The target is a bacterial HTH lysR-type domain-containing protein, possibly just one domain of it, and the binder is an antibody Fv. All structures and binding outcomes here are computational estimates, and none has been measured.

Target: MDIPFTLRQIQYFQAAASAGSIAAAAKHMNITPTALALALDELEKQLGLTLILRRKGRGVVLTSDGQRILEKSEDLIGSS

Starting design: VH: EVKLLESGPGLVAPSESLSITCTISGFSLTDYAVSWIRQPPGKGLEWLGVIRPDGSTSFNSLFKSRLSITRDNSKSQVFLEMDSLQTDDTAMYYCAKLLPNGTLDYWGQGTSVTVSS VL: EIVMTQSPKFMSTSIGDRVNITCKATQNIFLGLTWYQQKPGQSPQALIFLIFAHRTGVPARFTGSGSGTDFTLTINNVKSEDLADYFCLQSFSSLLTFGSGTKLEIK

The two are predicted to dock like this:
């Protein structure tokens, strides 16, 4: 087993964290909100972690595990 | 509830073959990989190999020439075969569920194998 | 093959102490590090996966840290039930490798 996720899934996660919403991140990444949400769901499944809490009317909030993954994701992107 | 149970011969004569069965419940072999690990008495853990959901395998290079891992998905069983056993192959043998994130999540209780004349 | 160098091999400590166990990989393993605890007479159990994440039921006094090639398991406020062998495992490669293990004894 190599890395349990794709670089694209990590980039989508970074976009969601930065934009604070799935819709805004999807617009920035030029994909549908549904496609971005599915990619984030798959990322969480592969890691076995909950990274994002979606709150009705409030957008995206990172869990503590989400913040840790975000911090480490700069090394993953830089090394690829 | 996830469970794994190893069943093996206990005692094996030198130069003979070892066959161990891992019987699984609580998950499907088409969904999760299963790894084999051994532990010689008083020593550390040695990873032996894996069988993945697609049926592909990988083996520790030290044992690759002597190992075979197969499965029967319908019986929820994984099989470890090891040839040409010597006394230093004496160990506790475990099977474990391997997650995509690299965690050996659930382990069997292990089966003791002694190689002795 | 990725070699995991684990230290110390043995550690004797007192209840309430802080213990650090380290693993060093021969190359970057990214997030692919898991820590295991093996109590006497038992099978190993996963404690910490993806360097820092707790498996369900693992006490908060266990923490994982590190990146790249250097990783640490920290046990704060050691308790008598922490008597065990501890192992790291790298899973970045398809050929998994364990560290040599650390035996933790409680005075």
């Amino acid at each position: 087993m190599d890395i349990p996720f794709t670089l694209r899934q990590i980039q989508y996660f970074q976009a969601a964290a930065s934009a604070g919403s799935i819709a805004a991140a999807a617009k920035h990444m030029n994909i549908t909100p549904t496609a971005l949400a599915l990619a984030l769901d798959e990322l969480e499944k592969q890691l076995g972690l909950t990274l994002i809490l979606r709150r009705k009317g409030r957008g995206v909030v990172l869990t503590s595990d989400g913040q840790r993954i975000l911090e480490k994701s700069e090394d993953l992107i830089g090394s690829s | 509830e996830v469970k794994l149970l190893e069943s093996g011969p206990g005692l094996v004569a030198p130069s003979e073959s070892l066959s161990i069965t891992c019987t699984i419940s609580g998950f499907s072999l088409t969904d999760y990989a299963v790894s084999w690990i051994r532990q010689p008495p008083g020593k550390g853990l040695e990873w032996l190999g894996v069988i993945r959901p697609d049926g592909s395998t990988s083996f520790n290079s030290l044992f690759k020439s002597r190992l075979s891992i197969t499965r029967d998905n319908s019986k929820s069983q994984v099989f470890l075969e090891m040839d040409s056993l010597q006394t230093d192959d004496t160990a506790m043998y475990y099977c474990a569920k391997l997650l995509p994130n690299g965690t050996l999540d659930y382990w069997g209780q292990g089966t003791s194998v002694t190689v002795s004349s | 093959e990725i070699v995991m160098t684990q230290s110390p091999k043995f550690m004797s400590t007192s209840i309430g102490d802080r213990v650090n166990i380290t693993c060093k990989a021969t190359q970057n393993i990214f997030l692919g590090l898991t820590w295991y605890q093996q109590k006497p007479g038992q099978s190993p159990q996963a404690l910490i996966f993806l360097i820092f994440a707790h498996r369900t039921g693992v006490p908060a006094r266990f923490t994982g840290s590190g990146s790249g090639t250097d990783f640490t398991l920290t046990i704060n406020n050691v308790k008598s039930e922490d008597l065990a062998d501890y192992f790291c495992l790298q899973s970045f490669s398809s050929l998994l490798t364990f560290g040599s293990g650390t035996k933790l004894e409680i005075k």

Numbering runs sequentially along each chain rather than following an antibody scheme. The light chain makes most of the starting contacts. In CDR-L1, F30 lies against target L76 and S79, and L31 against F5, I69, K72 and L76. In CDR-L2, L50 meets target L47 and L49, I51 meets K72, and F52 spans the helical residues D65, R68, I69 and K72. Light-chain F49 touches target L49, F92 touches I3, and the G66 backbone hydrogen-bonds to K72. Heavy-chain N101 rests on target L47 and hydrogen-bonds to its backbone.

Each mutant is compared with the incumbent, the best design so far. The first is light-chain F30L+G32M. F30 covers target L76 and S79, while G32 has no steady contact. Were the binder to take on both swaps, the predicted result would be a large improvement in binding, so this becomes the incumbent. L30 keeps L76, M32 reaches P4, and light-chain F92 gains M1, although L31 loses F5 and I69. Methionine plausibly fills space that glycine leaves empty.

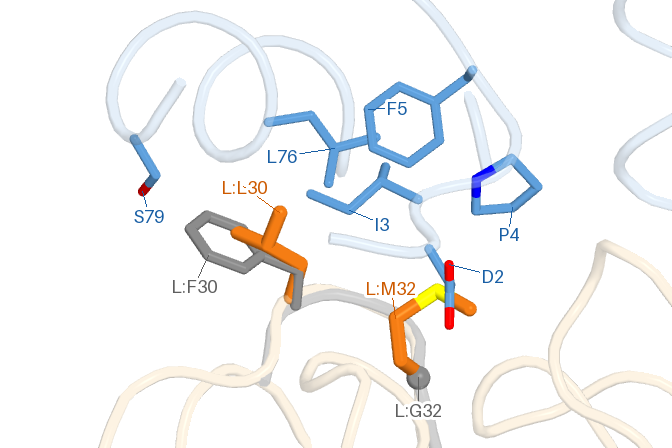
Light-chain F30L+G32M near target P4, L76 and S79, with old side chains gray, new ones orange and target residues blue. Only one of the repeated predictions is pictured each time, with dashes for its possible hydrogen bonds; a bond that most other predictions lack is treated as absent in the text.

Next comes heavy-chain A33G with light-chain M32N. A33 has no steady contact, and M32 sits on target P4. The predicted effect on binding is strongly negative. N32 only grazes I3 and P4, and the losses include a salt bridge that the incumbent makes between heavy-chain R52 and target D2. A short polar amide probably covers proline poorly, though A33G may share the blame.

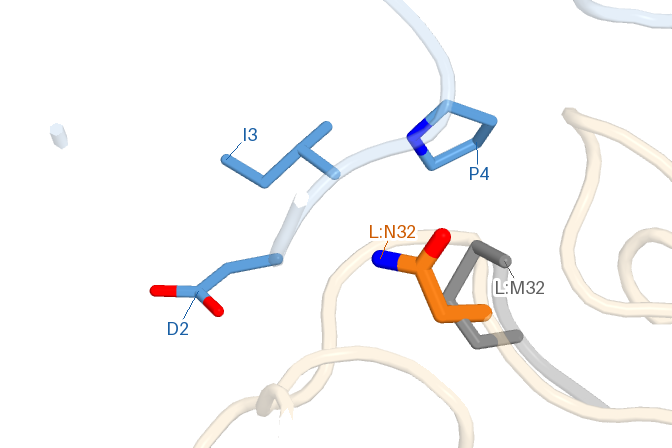
Light-chain M32N beside target D2, I3 and P4.

Heavy-chain R52I with light-chain I51L changes the partner of target D2 and a residue that now just brushes K72. In terms of predicted binding, the pair makes the binder far inferior to the incumbent. I52 finds no steady contact, L51 still only brushes K72, and light-chain L31 and F52 lose that lysine. Isoleucine cannot replace arginine's charge, but either swap could be responsible.

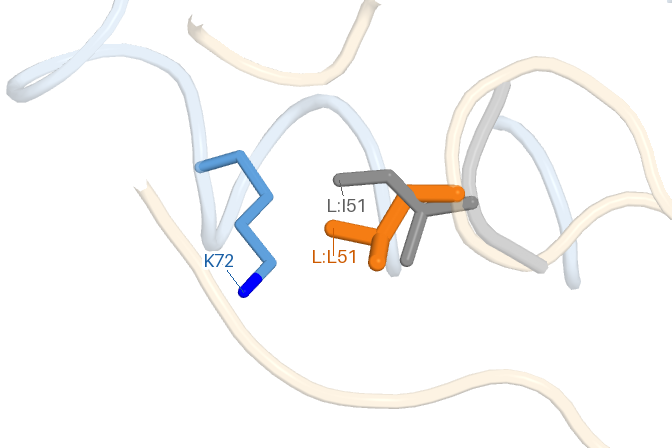
Light-chain I51L beside target K72.

Light-chain F92Y adds a hydroxyl to a CDR-L3 ring touching target M1 and I3. Modelled binding holds, and the incumbent stays. Y92 keeps I3 without M1, suggesting that the M1 contact matters little.

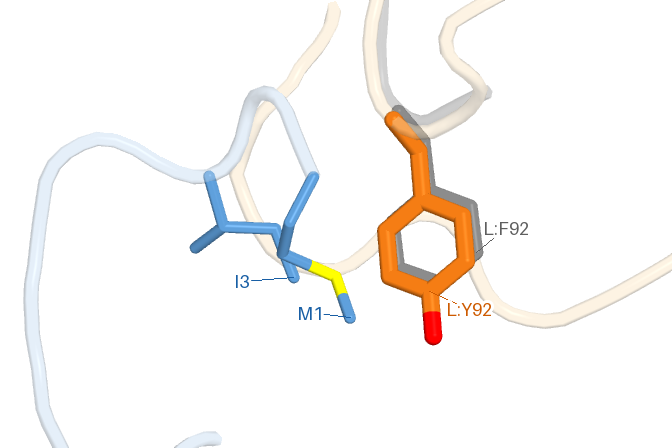
Light-chain F92Y with target M1 and I3.

Light-chain F52L+F92M replaces two rings, one across target D65, R68, I69 and K72, the other on M1 and I3. With these swaps, predicted binding weakens sharply. L52 retains K72 and R68, including a backbone hydrogen bond to the latter, but loses D65 and I69. M92 keeps only I3. Leucine may be too small to span this helix face, although the swaps are not separated.

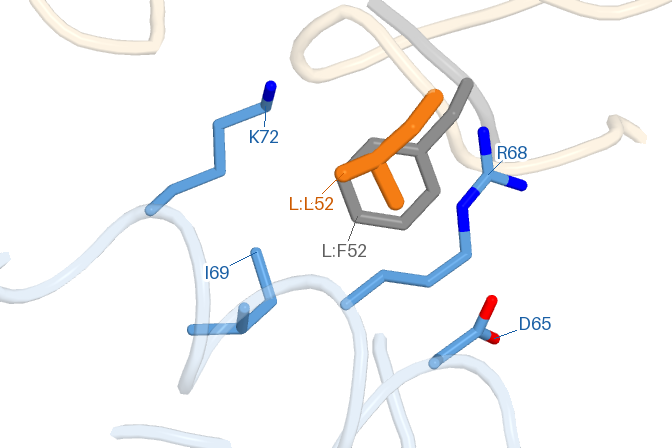
Light-chain F52L against target D65, R68, I69 and K72.

Light-chain L30F restores the original ring where leucine touches target L76. Were the binder to take it back, the expected result would be a loss of binding. F30 reaches both L76 and S79, so the contacts do not explain the drop. The comparison does show that leucine is favored here when M32 is present.

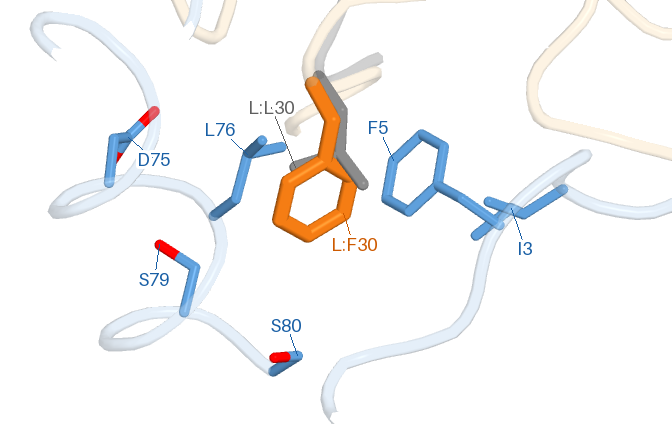
Light-chain L30F near target L76 and S79.

Light-chain F52L+S91N combines a swap on the D65-to-K72 face with one at a serine that skims target D2. The computed effect on binding is strongly negative. No reliable pose emerges, so there are no new contacts to read. Losing the F52 ring is a plausible cause, but N91 may contribute.

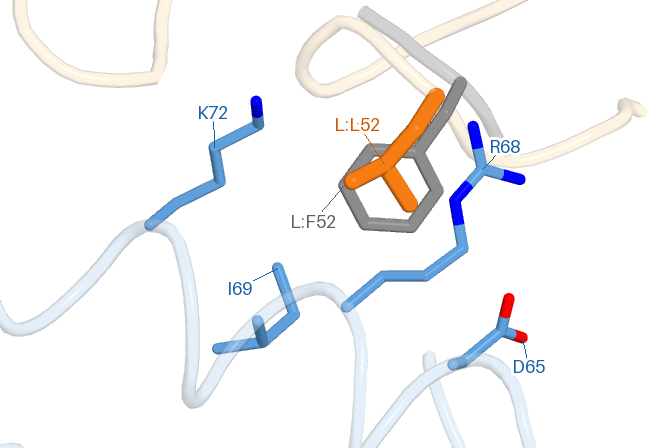
Light-chain F52L with target D65, R68, I69 and K72.

Light-chain S91Y puts a large ring in place of that same serine near target D2. It presumably makes the binder inferior to the incumbent in predicted binding. Y91 makes no steady contact, though light-chain M32 gains F5. The added bulk may disturb neighboring residues without offering the target anything.

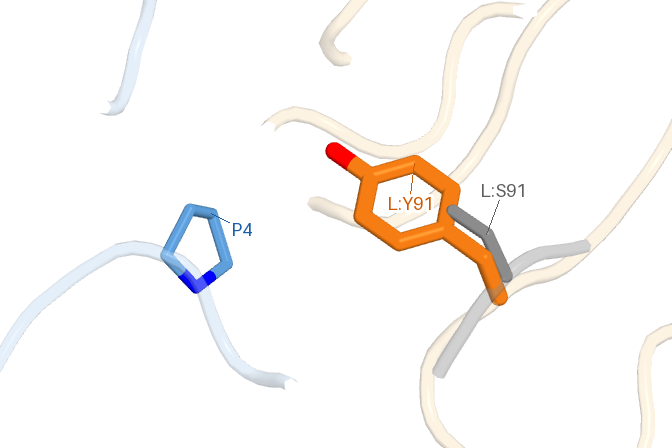
Light-chain S91Y near target P4.

In light-chain L31I+L95E, the first leucine lies on target K72 and L76, and the second has no steady contact. Predicted binding improves, and both swaps are carried forward. I31 keeps K72 and L76 and adds F5, while E95 stays clear of the target. Isoleucine's branching may suit this hydrophobic patch, but an indirect effect of E95 cannot be excluded.

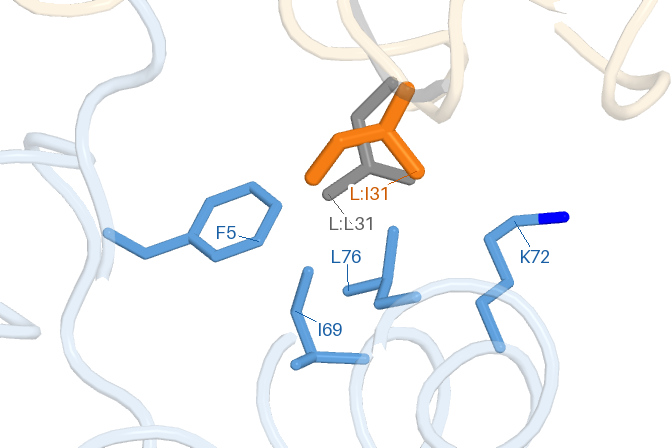
Light-chain L31I among target F5, I69, K72 and L76.

Light-chain F52G+S93F removes the side chain spanning target D65, R68, I69 and K72, and enlarges a serine with no steady contact. With this pair, modelled binding weakens greatly. The complex has no dependable pose. Glycine would leave the helix face uncovered, a likely cost whatever F93 does.

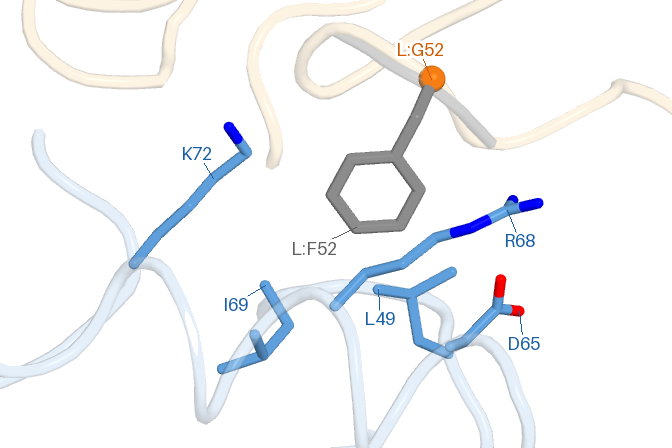
Light-chain F52G, laid onto the incumbent's pose, near target L49, D65, R68, I69 and K72.

Light-chain L30P replaces a leucine that now touches both target L76 and S79. Were the binder to adopt it, the predicted result would be a loss of binding. P30 keeps only S79, and neighboring I31 loses K72. Proline has less reach and restricts the backbone, which may shift CDR-L1.

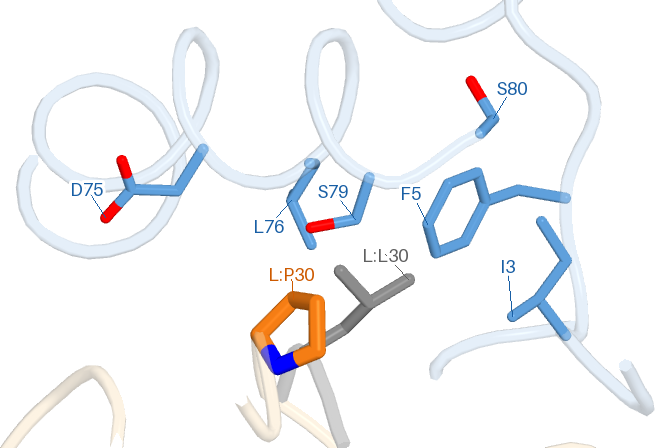
Light-chain L30P near target L76 and S79.

Heavy-chain R52I+N101Y alters the salt-bridge partner of target D2 and the asparagine bonded to the L47 backbone. The predicted effect on binding is strongly negative. The mutant settles into no trustworthy pose. Two polar anchors are probably disrupted at once, and their shares cannot be told apart.

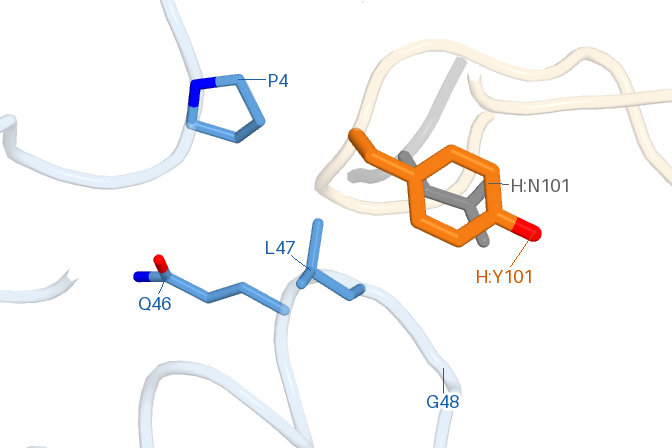
Heavy-chain N101Y near target P4, Q46, L47 and G48.

Heavy-chain D54G changes a CDR-H2 aspartate with no steady target contact. It is predicted to make the binder superior to the incumbent, which it replaces. G54 has no steady contact either, so the interface offers no direct explanation. Glycine might ease the loop's turn, or removing a negative charge might help R52 pair with target D2.

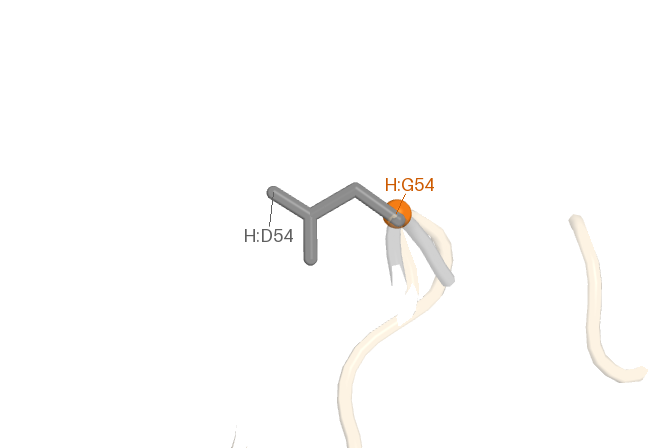
Heavy-chain D54G, with no target residue close enough to be drawn.

Heavy-chain P100R with light-chain F49L changes residues resting on target Q46 and L49, respectively. Computed binding worsens markedly. R100 hydrogen-bonds to Q46, but light-chain L49 has no steady contact. The new bond seemingly cannot repay the lost packing, or perhaps the lost rigidity of proline in CDR-H3.

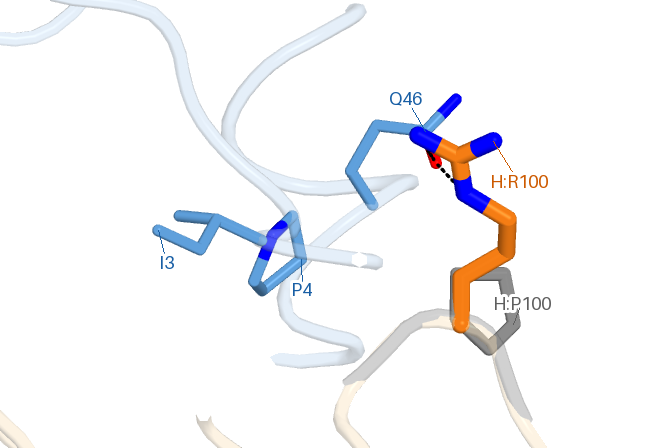
Heavy-chain P100R near target I3, P4 and Q46.

Heavy-chain R52N with light-chain F52Y changes the arginine paired with target D2 and the ring across D65, R68, I69 and K72. With both, predicted binding weakens sharply. N52 merely brushes M1, Y52 keeps only R68, and light-chain I51 loses K72. Both sites give up contacts, so either could account for the drop.

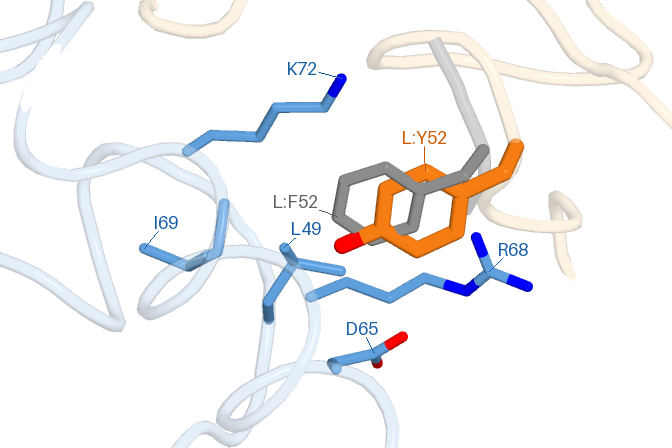
Light-chain F52Y, from the double mutant, near target L49, D65, R68, I69 and K72.

Light-chain F52Y alone changes the ring on that same helix face while leaving heavy-chain R52 intact. Were the binder to take it on, the expected result would be a large loss of binding. Again Y52 holds only R68, and I51 loses K72. One hydroxyl is therefore enough, probably because it has no room or polar partner where phenylalanine fits.

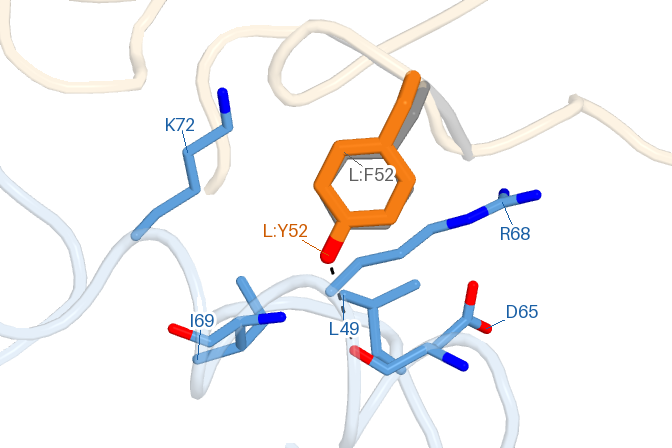
Light-chain F52Y near target L49, D65, R68, I69 and K72.

The best design overall carries light-chain F30L+L31I+G32M+L95E and heavy-chain D54G. It is predicted to bind far better than the start, and its modelled interface is confident.

Final design: VH: EVKLLESGPGLVAPSESLSITCTISGFSLTDYAVSWIRQPPGKGLEWLGVIRPGGSTSFNSLFKSRLSITRDNSKSQVFLEMDSLQTDDTAMYYCAKLLPNGTLDYWGQGTSVTVSS VL: EIVMTQSPKFMSTSIGDRVNITCKATQNILIMLTWYQQKPGQSPQALIFLIFAHRTGVPARFTGSGSGTDFTLTINNVKSEDLADYFCLQSFSSELTFGSGTKLEIK

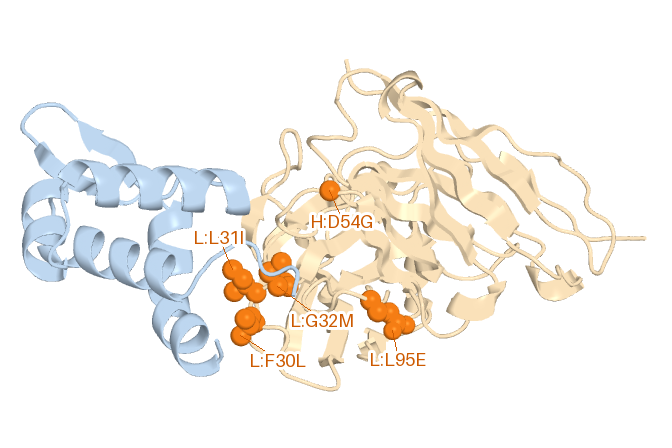
The whole final complex, with the target pale blue, the binder pale orange and side chains that differ from the start as orange spheres.

For this target, the predictions favor close hydrophobic packing by the light chain. The clearest requirement is phenylalanine at light-chain 52, across target D65, R68, I69 and K72. Tyrosine alone is costly there, and every mutant carrying leucine or glycine fares badly. CDR-L1 does best with aliphatic side chains: leucine at 30 rather than phenylalanine or proline, isoleucine at 31 against target F5, K72 and L76, and methionine at 32 on P4, though the last two are supported only by paired swaps. Light-chain F49 and L50 cover target L49, and position 92 accepts phenylalanine or tyrosine against I3.

On the heavy chain, the predictions favor glycine over aspartate at 54. They also favor keeping R52 for target D2, P100 for Q46 and N101 for the L47 backbone, although none of these three is changed alone. They argue against shrinking the interface's aromatic rings, removing its polar anchors, or adding a bulky tyrosine at light-chain 91.